# Substitutions in a nanobody against acetolactate synthase

The starting design is a 125-residue nanobody (VHH) modelled against acetolactate synthase from Rhodobacterales, of which the sequence shown may be one domain.

Target: MVPVPSGQHVELTEVLLDDTPGETWARFRFVAPQIARDGGDISYETAIADMDALCRGLILPYLEEYDLDPRRIVISLSDRDVPFGAADPDATQFFEAYRPNAADCIWEEF

Starting binder: QVQLQESGGGLVQAGGSLRLSCAASGHTSSINVMGWFRQAPGKEREFVGAIEWRAGETSYADSVKDRFTISRDNAKNTVYLEMNNLKPEDTAVYYCAASSSPWNLSNREKDYDYWGQGTQVTVSS

The two are predicted to dock like this:
Amino acid sequence: MVPVPSGQHVELTEVLLDDTPGETWARFRFVAPQIARDGGDISYETAIADMDALCRGLILPYLEEYDLDPRRIVISLSDRDVPFGAADPDATQFFEAYRPNAADCIWEEF
Amino acid sequence: QVQLQESGGGLVQAGGSLRLSCAASGHTSSINVMGWFRQAPGKEREFVGAIEWRAGETSYADSVKDRFTISRDNAKNTVYLEMNNLKPEDTAVYYCAASSSPWNLSNREKDYDYWGQGTQVTVSS
Repeated sequence: MVPVPSGQHVELTEVLLDDTPGETWARFRFVAPQIARDGGDISYETAIADMDALCRGLILPYLEEYDLDPRRIVISLSDRDVPFGAADPDATQFFEAYRPNAADCIWEEF
Repeated sequence: QVQLQESGGGLVQAGGSLRLSCAASGHTSSINVMGWFRQAPGKEREFVGAIEWRAGETSYADSVKDRFTISRDNAKNTVYLEMNNLKPEDTAVYYCAASSSPWNLSNREKDYDYWGQGTQVTVSS
């Protein structure tokens, strides 16, 4: 379990280095059952703060530990395990992207 | 409200390539997913592919996988459908669609809130 501001259960399930955009993006994929639109109680607005905290508190240390220098960090939260590249219309998924800057995660429009 | 406008359709020979564009305007900050659908004469509208707006994650229908690519131009609020190795069965009206819902990368038509007018693609043998 990874601590986040909302207190919801969040587990990291996959880390991908994705070069398809023409630069390296690091994709951190989490399962967070409480964001489910059926039976969950975590809204997208609440999850934004959780993703910001994951980026700063888990992901930046992870990048430093493994000496990774991606141009972008992408966080996905899914209420169930959805494979990368799959379309699952019954799943609830929240995505955010950041530019890493030393000790910070900067939200940027592309 | 979001407005979508497709362009780039036309007539192309089998084996050829074509690139469709979908320009989004209006309240585009509310868009989470852009999708492409198509409808051949006498058939139901079917999913082609989708891209998540911020993260660039894509998904494709099996029938077009490896031949079609969806990309996004951040500066122009535009999504592209690059179609290669076109076949006569790809002949259809192609529609761009957008969803503001948090459950992204859906292949279900009903999950898309905004739709373009469509652009005709005709692949001759």

The binder sits on the target mainly through two loops. In CDR2, E57 forms a salt bridge with target R29 and lies against target F84 and F95. Binder E52 and A55 also meet F95, the A55 backbone hydrogen-bonds to target R27, and binder S59 bonds to the backbone of target G85. In CDR3, P102, W103 and N107 rest on target F94, R37 and A87 respectively, while R108 pairs with target D90.

All structures and binding effects here come from computation rather than experiment. Numbering is sequential along each chain, not by an antibody scheme. Each candidate carries substitutions in the best binder so far, called the template, and is compared with it.

## Candidate 1: E57A and S59T

Problem: What happens when E57A removes a charge from CDR2 and S59T adds a methyl group nearby?

Solution: Predicted affinity falls sharply, and no reliable binding pose emerges. Alanine cannot keep the salt bridge to target R29, and threonine may disturb the hydrogen bond to target G85. Either could be responsible.

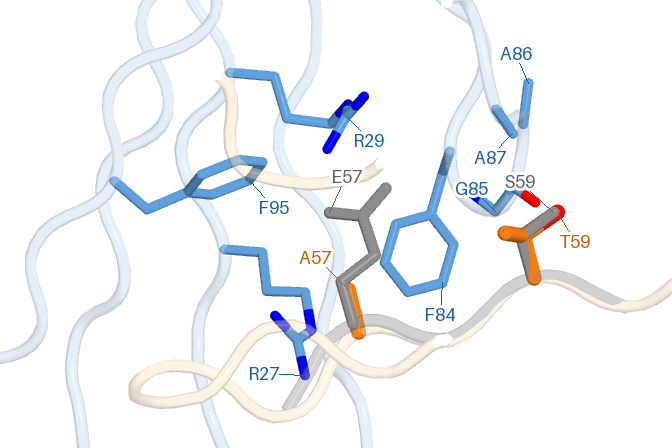
E57A and S59T are laid onto the template's pose, with old side chains gray, new ones orange, and target residues, including R29, F84 and G85, blue. Each close-up shows one of several predicted models, with close polar atoms joined by dashes; some don't hold up in repeat predictions, and the text doesn't count them.

## Candidate 2: E57M and P102V

Problem: How does the binder fare with E57M in CDR2 and P102V in CDR3?

Solution: Computed binding goes far down, leaving the binder's placement uncertain. Methionine offers length but no charge to pair with target R29, while valine replaces the proline resting on target F94. Their effects cannot be separated here.

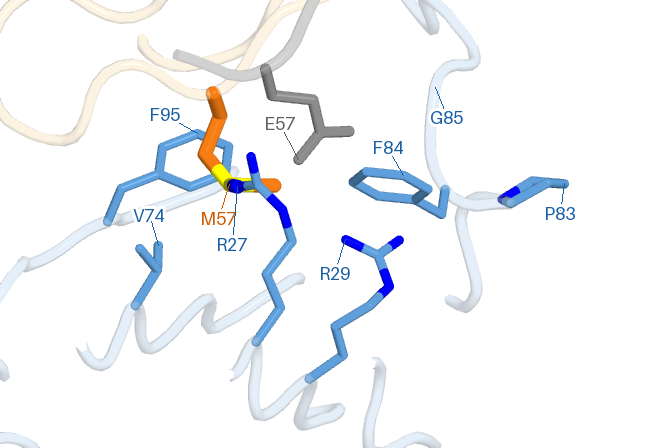
E57M is shown with target R29, F84 and F95.

## Candidate 3: G56W

Problem: What does G56W, from the smallest residue to the largest, do in CDR2?

Solution: Predicted affinity rises. Glycine only grazes target R27, whereas tryptophan lies against target P21 and W25, whose rings plausibly suit a nonpolar partner. Elsewhere, binder L105 gains contact with target A87 and binder A55 loses target V74. G56W enters the template.

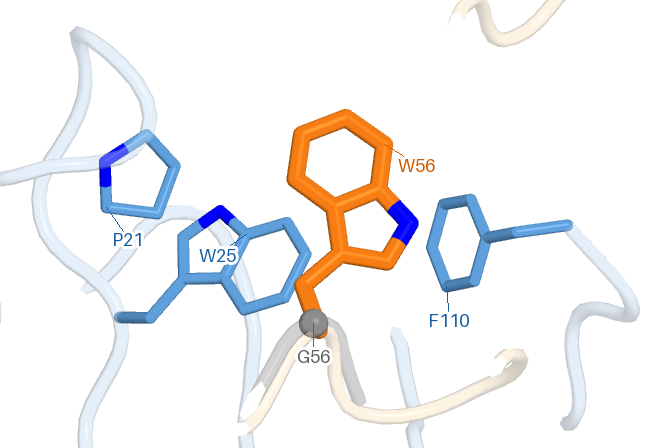
G56W is shown with target P21, W25 and F110.

## Candidate 4: W56Y and E57L

Problem: What follows from pairing a smaller aromatic, W56Y, with a nonpolar neighbour, E57L?

Solution: A steep fall in predicted affinity follows, with no dependable pose. Tyrosine might still reach target P21 and W25, but leucine cannot balance the charge of target R29, making E57L the likelier cause.

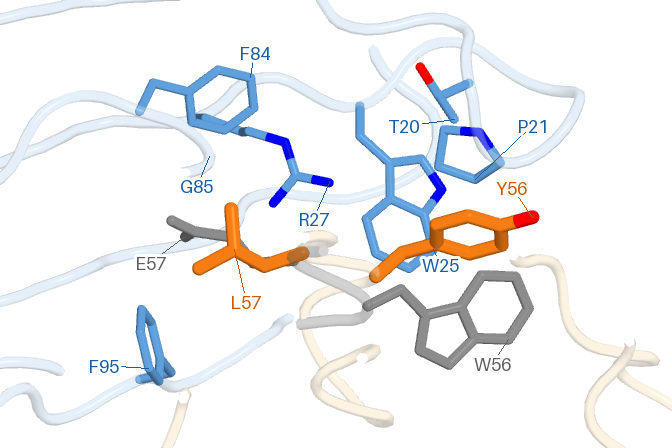
W56Y and E57L appear beside target P21, W25, F84 and F95.

## Candidate 5: E52D and W56A

Problem: How does binding respond when E52D and W56A shorten two CDR2 side chains?

Solution: Computed binding goes down heavily, and the complex cannot be modelled with confidence. Aspartate may fall short of target F95, and alanine offers less surface to target P21 and W25. This pair alone does not show which matters.

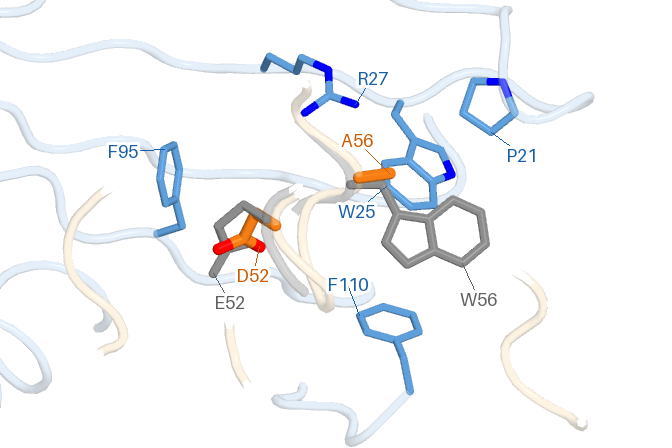
E52D and W56A appear with target P21, W25 and F95.

## Candidate 6: E57T

Problem: What does E57T, a small polar replacement, do on its own?

Solution: Predicted affinity falls sharply, and no clear pose remains. Threonine is neutral and shorter than glutamate, so it probably gives up both the pairing with target R29 and some packing against target F84 and F95. Changing this position alone is enough to cause the loss.

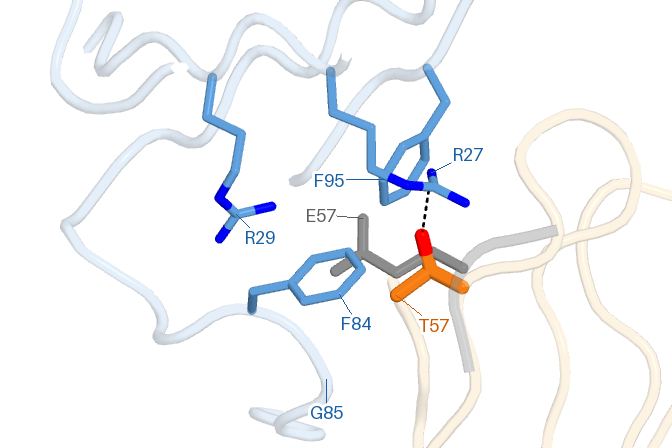
E57T is shown among target R27, R29, F84 and F95.

## Candidate 7: E57V

Problem: How does the nonpolar E57V compare with the template?

Solution: Computed binding again goes far down, without a trustworthy pose. Target F84 and F95 make the site look hydrophobic, yet valine does not substitute for glutamate. Every replacement so far removes the negative charge, which points to the salt bridge with target R29.

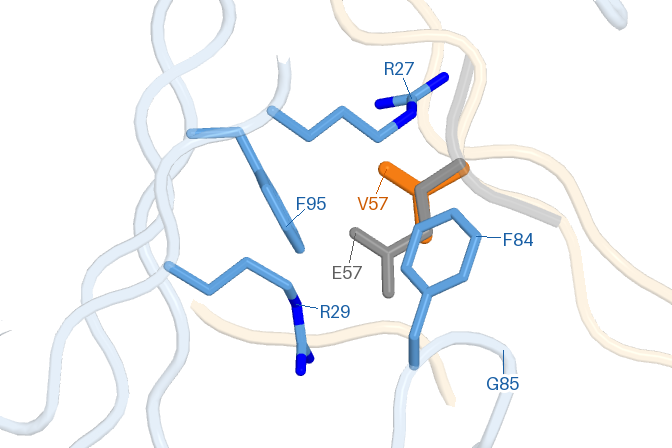
E57V is shown among target R29, F84, G85 and F95.

## Candidate 8: W56A and W103I

Problem: What happens when W56A in CDR2 and W103I in CDR3 each replace a tryptophan?

Solution: There is a large fall in predicted affinity, and the binder finds no convincing position. In the template, W56 covers target P21 and W25, while W103 leans on target R37, T92 and F94 and bonds backbone to backbone with target Q93. Both patches lose an aromatic partner at once.

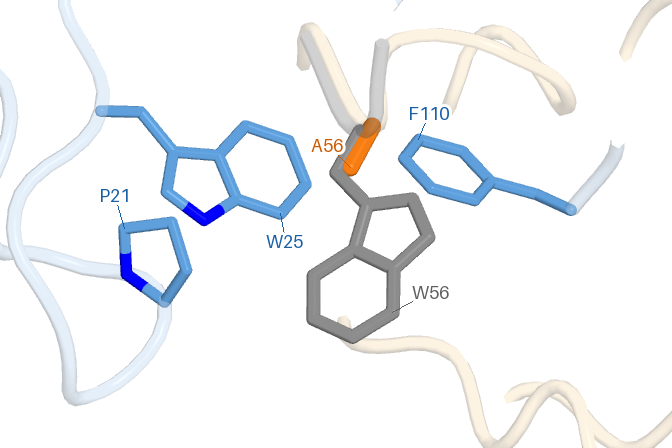
W56A appears beside target P21, W25 and F110.

## Candidate 9: R54P and L105F

Problem: What comes of combining R54P in CDR2 with L105F in CDR3?

Solution: Computed binding goes down steeply, with no reliable pose. Binder R54 only brushes the target, but proline could distort its loop. Binder L105 sits against target A87 and shares a backbone hydrogen bond with target D88, an arrangement that a bulky ring might crowd. Neither explanation is isolated.

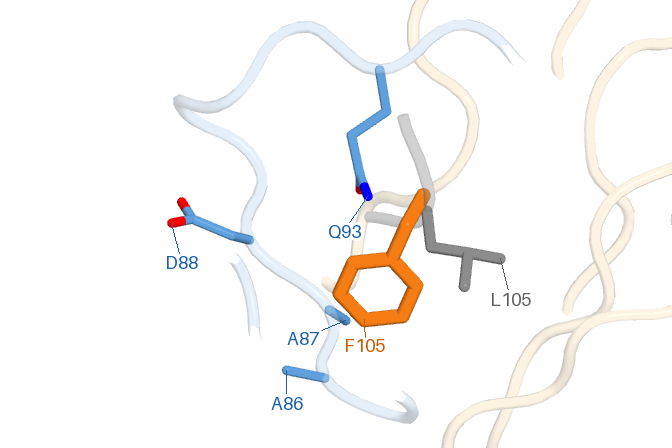
L105F is laid onto the template's pose near target A86, A87, D88 and Q93.

## Candidate 10: R54Y and R108N

Problem: How does removing two positive charges, through R54Y and R108N, affect the binder?

Solution: Predicted affinity falls. Binder Y54 gains contact with target W107, but N108 scarcely reaches target P89, where arginine packs and hydrogen-bonds, and the salt bridge to target D90 disappears. Binder L105 also loses its hold on target A87 and D88. These CDR3 losses seem to outweigh new packing by binder A55 and P102.

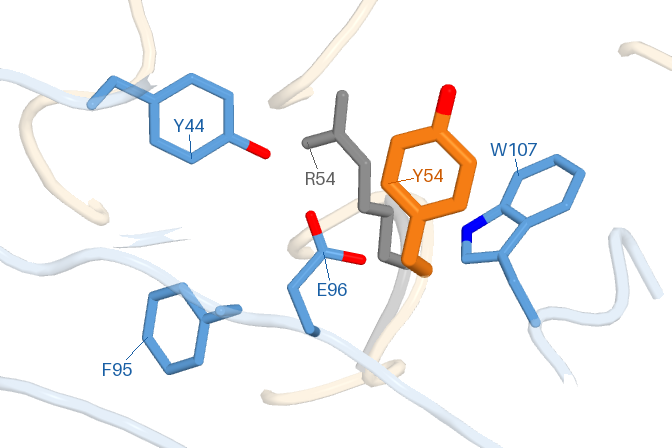
R54Y is shown with target Y44, F95, E96 and W107.

## Candidate 11: S106R

Problem: What does S106R do by adding a long, positive side chain to CDR3?

Solution: Computed binding goes down. Serine rests on target P89, whereas arginine comes close to target R37, where like charges probably repel. Binder S59 also loses its hydrogen bonds to the backbone of target G85 and A87, and new contacts by binder R54 and P102 do not appear to compensate.

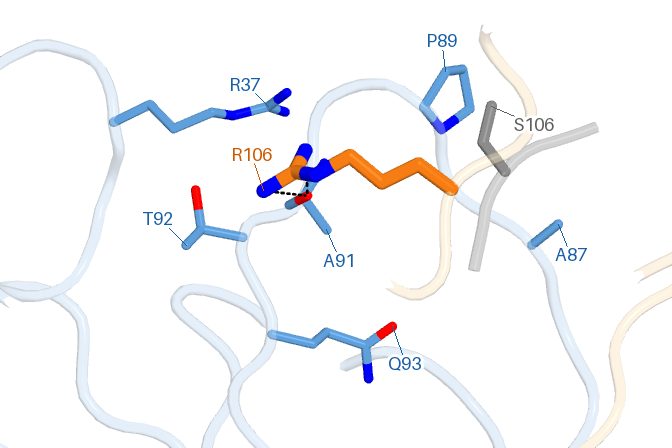
S106R is shown with target R37, P89 and T92.

## Candidate 12: W103I

Problem: What is the effect of W103I alone?

Solution: Predicted affinity falls sharply, and the pose becomes uncertain even with binder W56 in place. Isoleucine probably cannot span the surface that tryptophan covers around target T92 and F94, and may unsettle the backbone bond to target Q93. This substitution could by itself account for candidate 8.

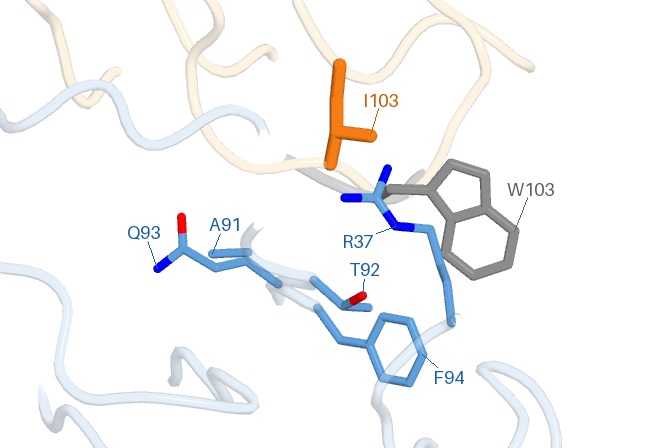
W103I appears among target R37, T92, Q93 and F94.

## Candidate 13: R54T and P102I

Problem: How do two branched residues, R54T in CDR2 and P102I in CDR3, fare together?

Solution: Computed binding goes up. Threonine settles against target E96, which arginine only skims. Binder I102 makes no lasting contact, where proline lightly touches target Q93 and F94. Binder N104 gains target A91, while binder W103 and N107 lose target R37 and A87 respectively. A closer fit at 54 or a changed CDR3 shape could explain the gain, and both substitutions join the template.

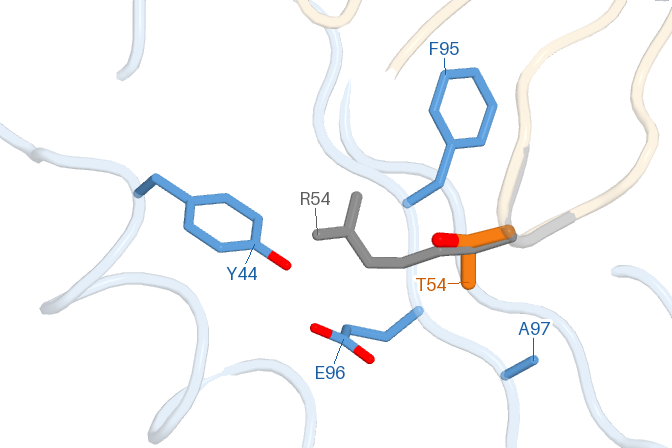
R54T is shown with target Y44, F95, E96 and A97.

## Candidate 14: A55Y and E57V

Problem: What happens when A55Y adds a ring to CDR2 alongside E57V?

Solution: Predicted affinity falls a long way, and no credible pose results. Tyrosine may crowd the spot where binder A55 meets target R27 and F95. However, E57V is already very damaging alone on an earlier template, so little can be concluded about A55Y.

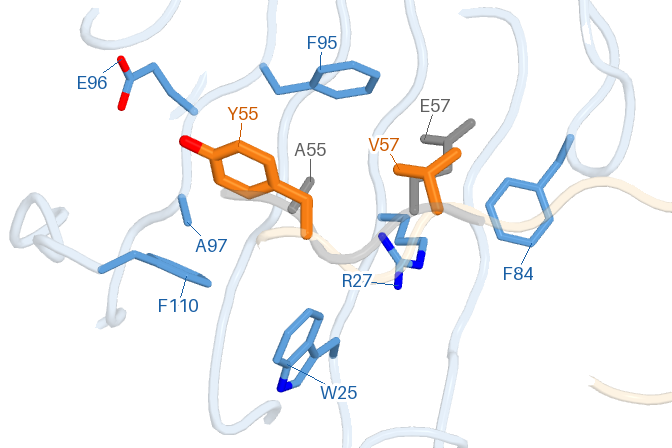
A55Y and E57V appear with target W25, R27, F84 and F95.

## Candidate 15: W56A

Problem: What does W56A do without an accompanying substitution?

Solution: Computed binding stays about level, and the template keeps W56. Alanine loses target P21 but still touches target W25, while binder T54 gains target F95 and framework R72 gains target F110. The large ring is thus dispensable in this template. The gain from G56W may owe something to simply replacing flexible glycine, and suspicion in candidate 5 shifts toward E52D, although that template differs.

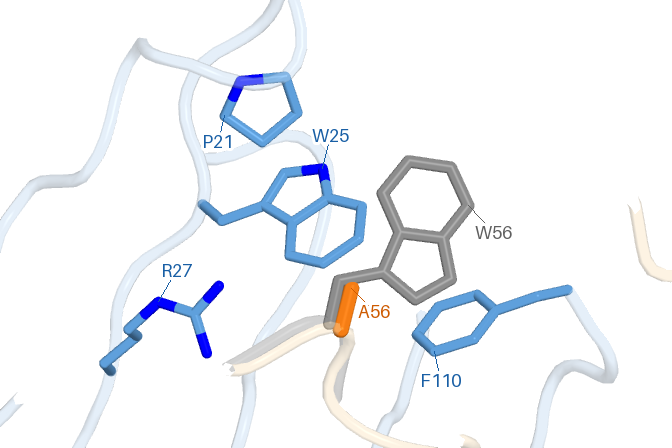
W56A is shown with target P21, W25, R27 and F110.

## Candidate 16: N32R and L105I

Problem: What results from N32R in CDR1 together with L105I in CDR3?

Solution: Predicted affinity rises greatly, and both substitutions are kept. Binder position 32 has no stable target contact before or after. Like leucine, I105 lies on target A87 and bonds to the backbone of target D88, though it drops a backbone bond to target Q93.

Nearby, binder W103 gains a backbone bond with target Q93, and binder N104 trades a hydrogen bond to target D88 for one to target P89. Binder T54 gains packing on target F95, while binder S59 and N104 lose some of theirs. Isoleucine's branching may reshape CDR3, but the contacts explain neither the size of the gain nor which substitution supplies it.

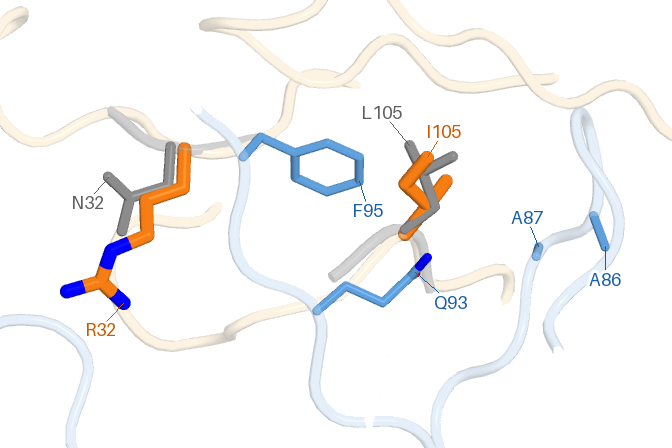
L105I and N32R are shown in a view that includes target A86, A87, Q93 and F95.

## The resulting design

Candidate 16 is the best overall. It carries N32R, R54T, G56W, P102I and L105I, its interface is confidently modelled, and its predicted affinity is far above that of the starting design.

Final binder: QVQLQESGGGLVQAGGSLRLSCAASGHTSSIRVMGWFRQAPGKEREFVGAIEWTAWETSYADSVKDRFTISRDNAKNTVYLEMNNLKPEDTAVYYCAASSSIWNISNREKDYDYWGQGTQVTVSS

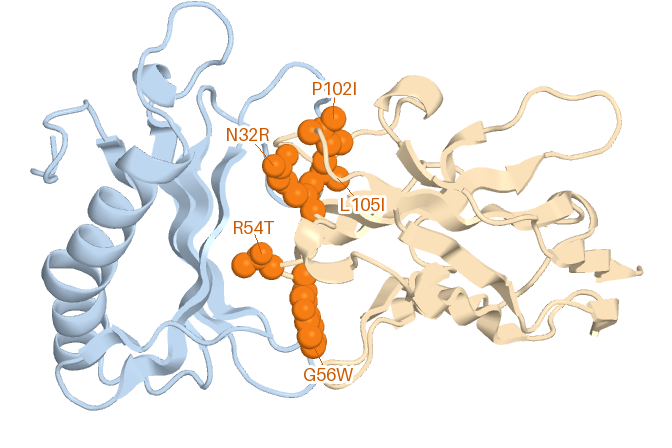
The whole complex shows the target in pale blue and the binder in pale orange, with side chains that differ from the start as orange spheres.

## What this target wants from a binder

The predictions most clearly favor glutamate at binder position 57, reaching target R29, and tryptophan at 103, which in the final model lies on target Y44 and F94. Every replacement tried at either position accompanies a large computed loss.

On less direct evidence from paired substitutions, they favor keeping binder E52 against target F95 and binder R108 opposite target D90. They also favor threonine at 54 together with isoleucine at 102, and a branched, nonpolar isoleucine at 105 together with arginine at 32. Position 56 seems to benefit from a side chain touching target W25, though alanine can serve about as well as tryptophan.

The predictions argue against short, neutral residues at 57, replacing the ring at 103 with a smaller aliphatic group, combining proline at 54 with phenylalanine at 105, and placing a positive charge at 106 beside target R37.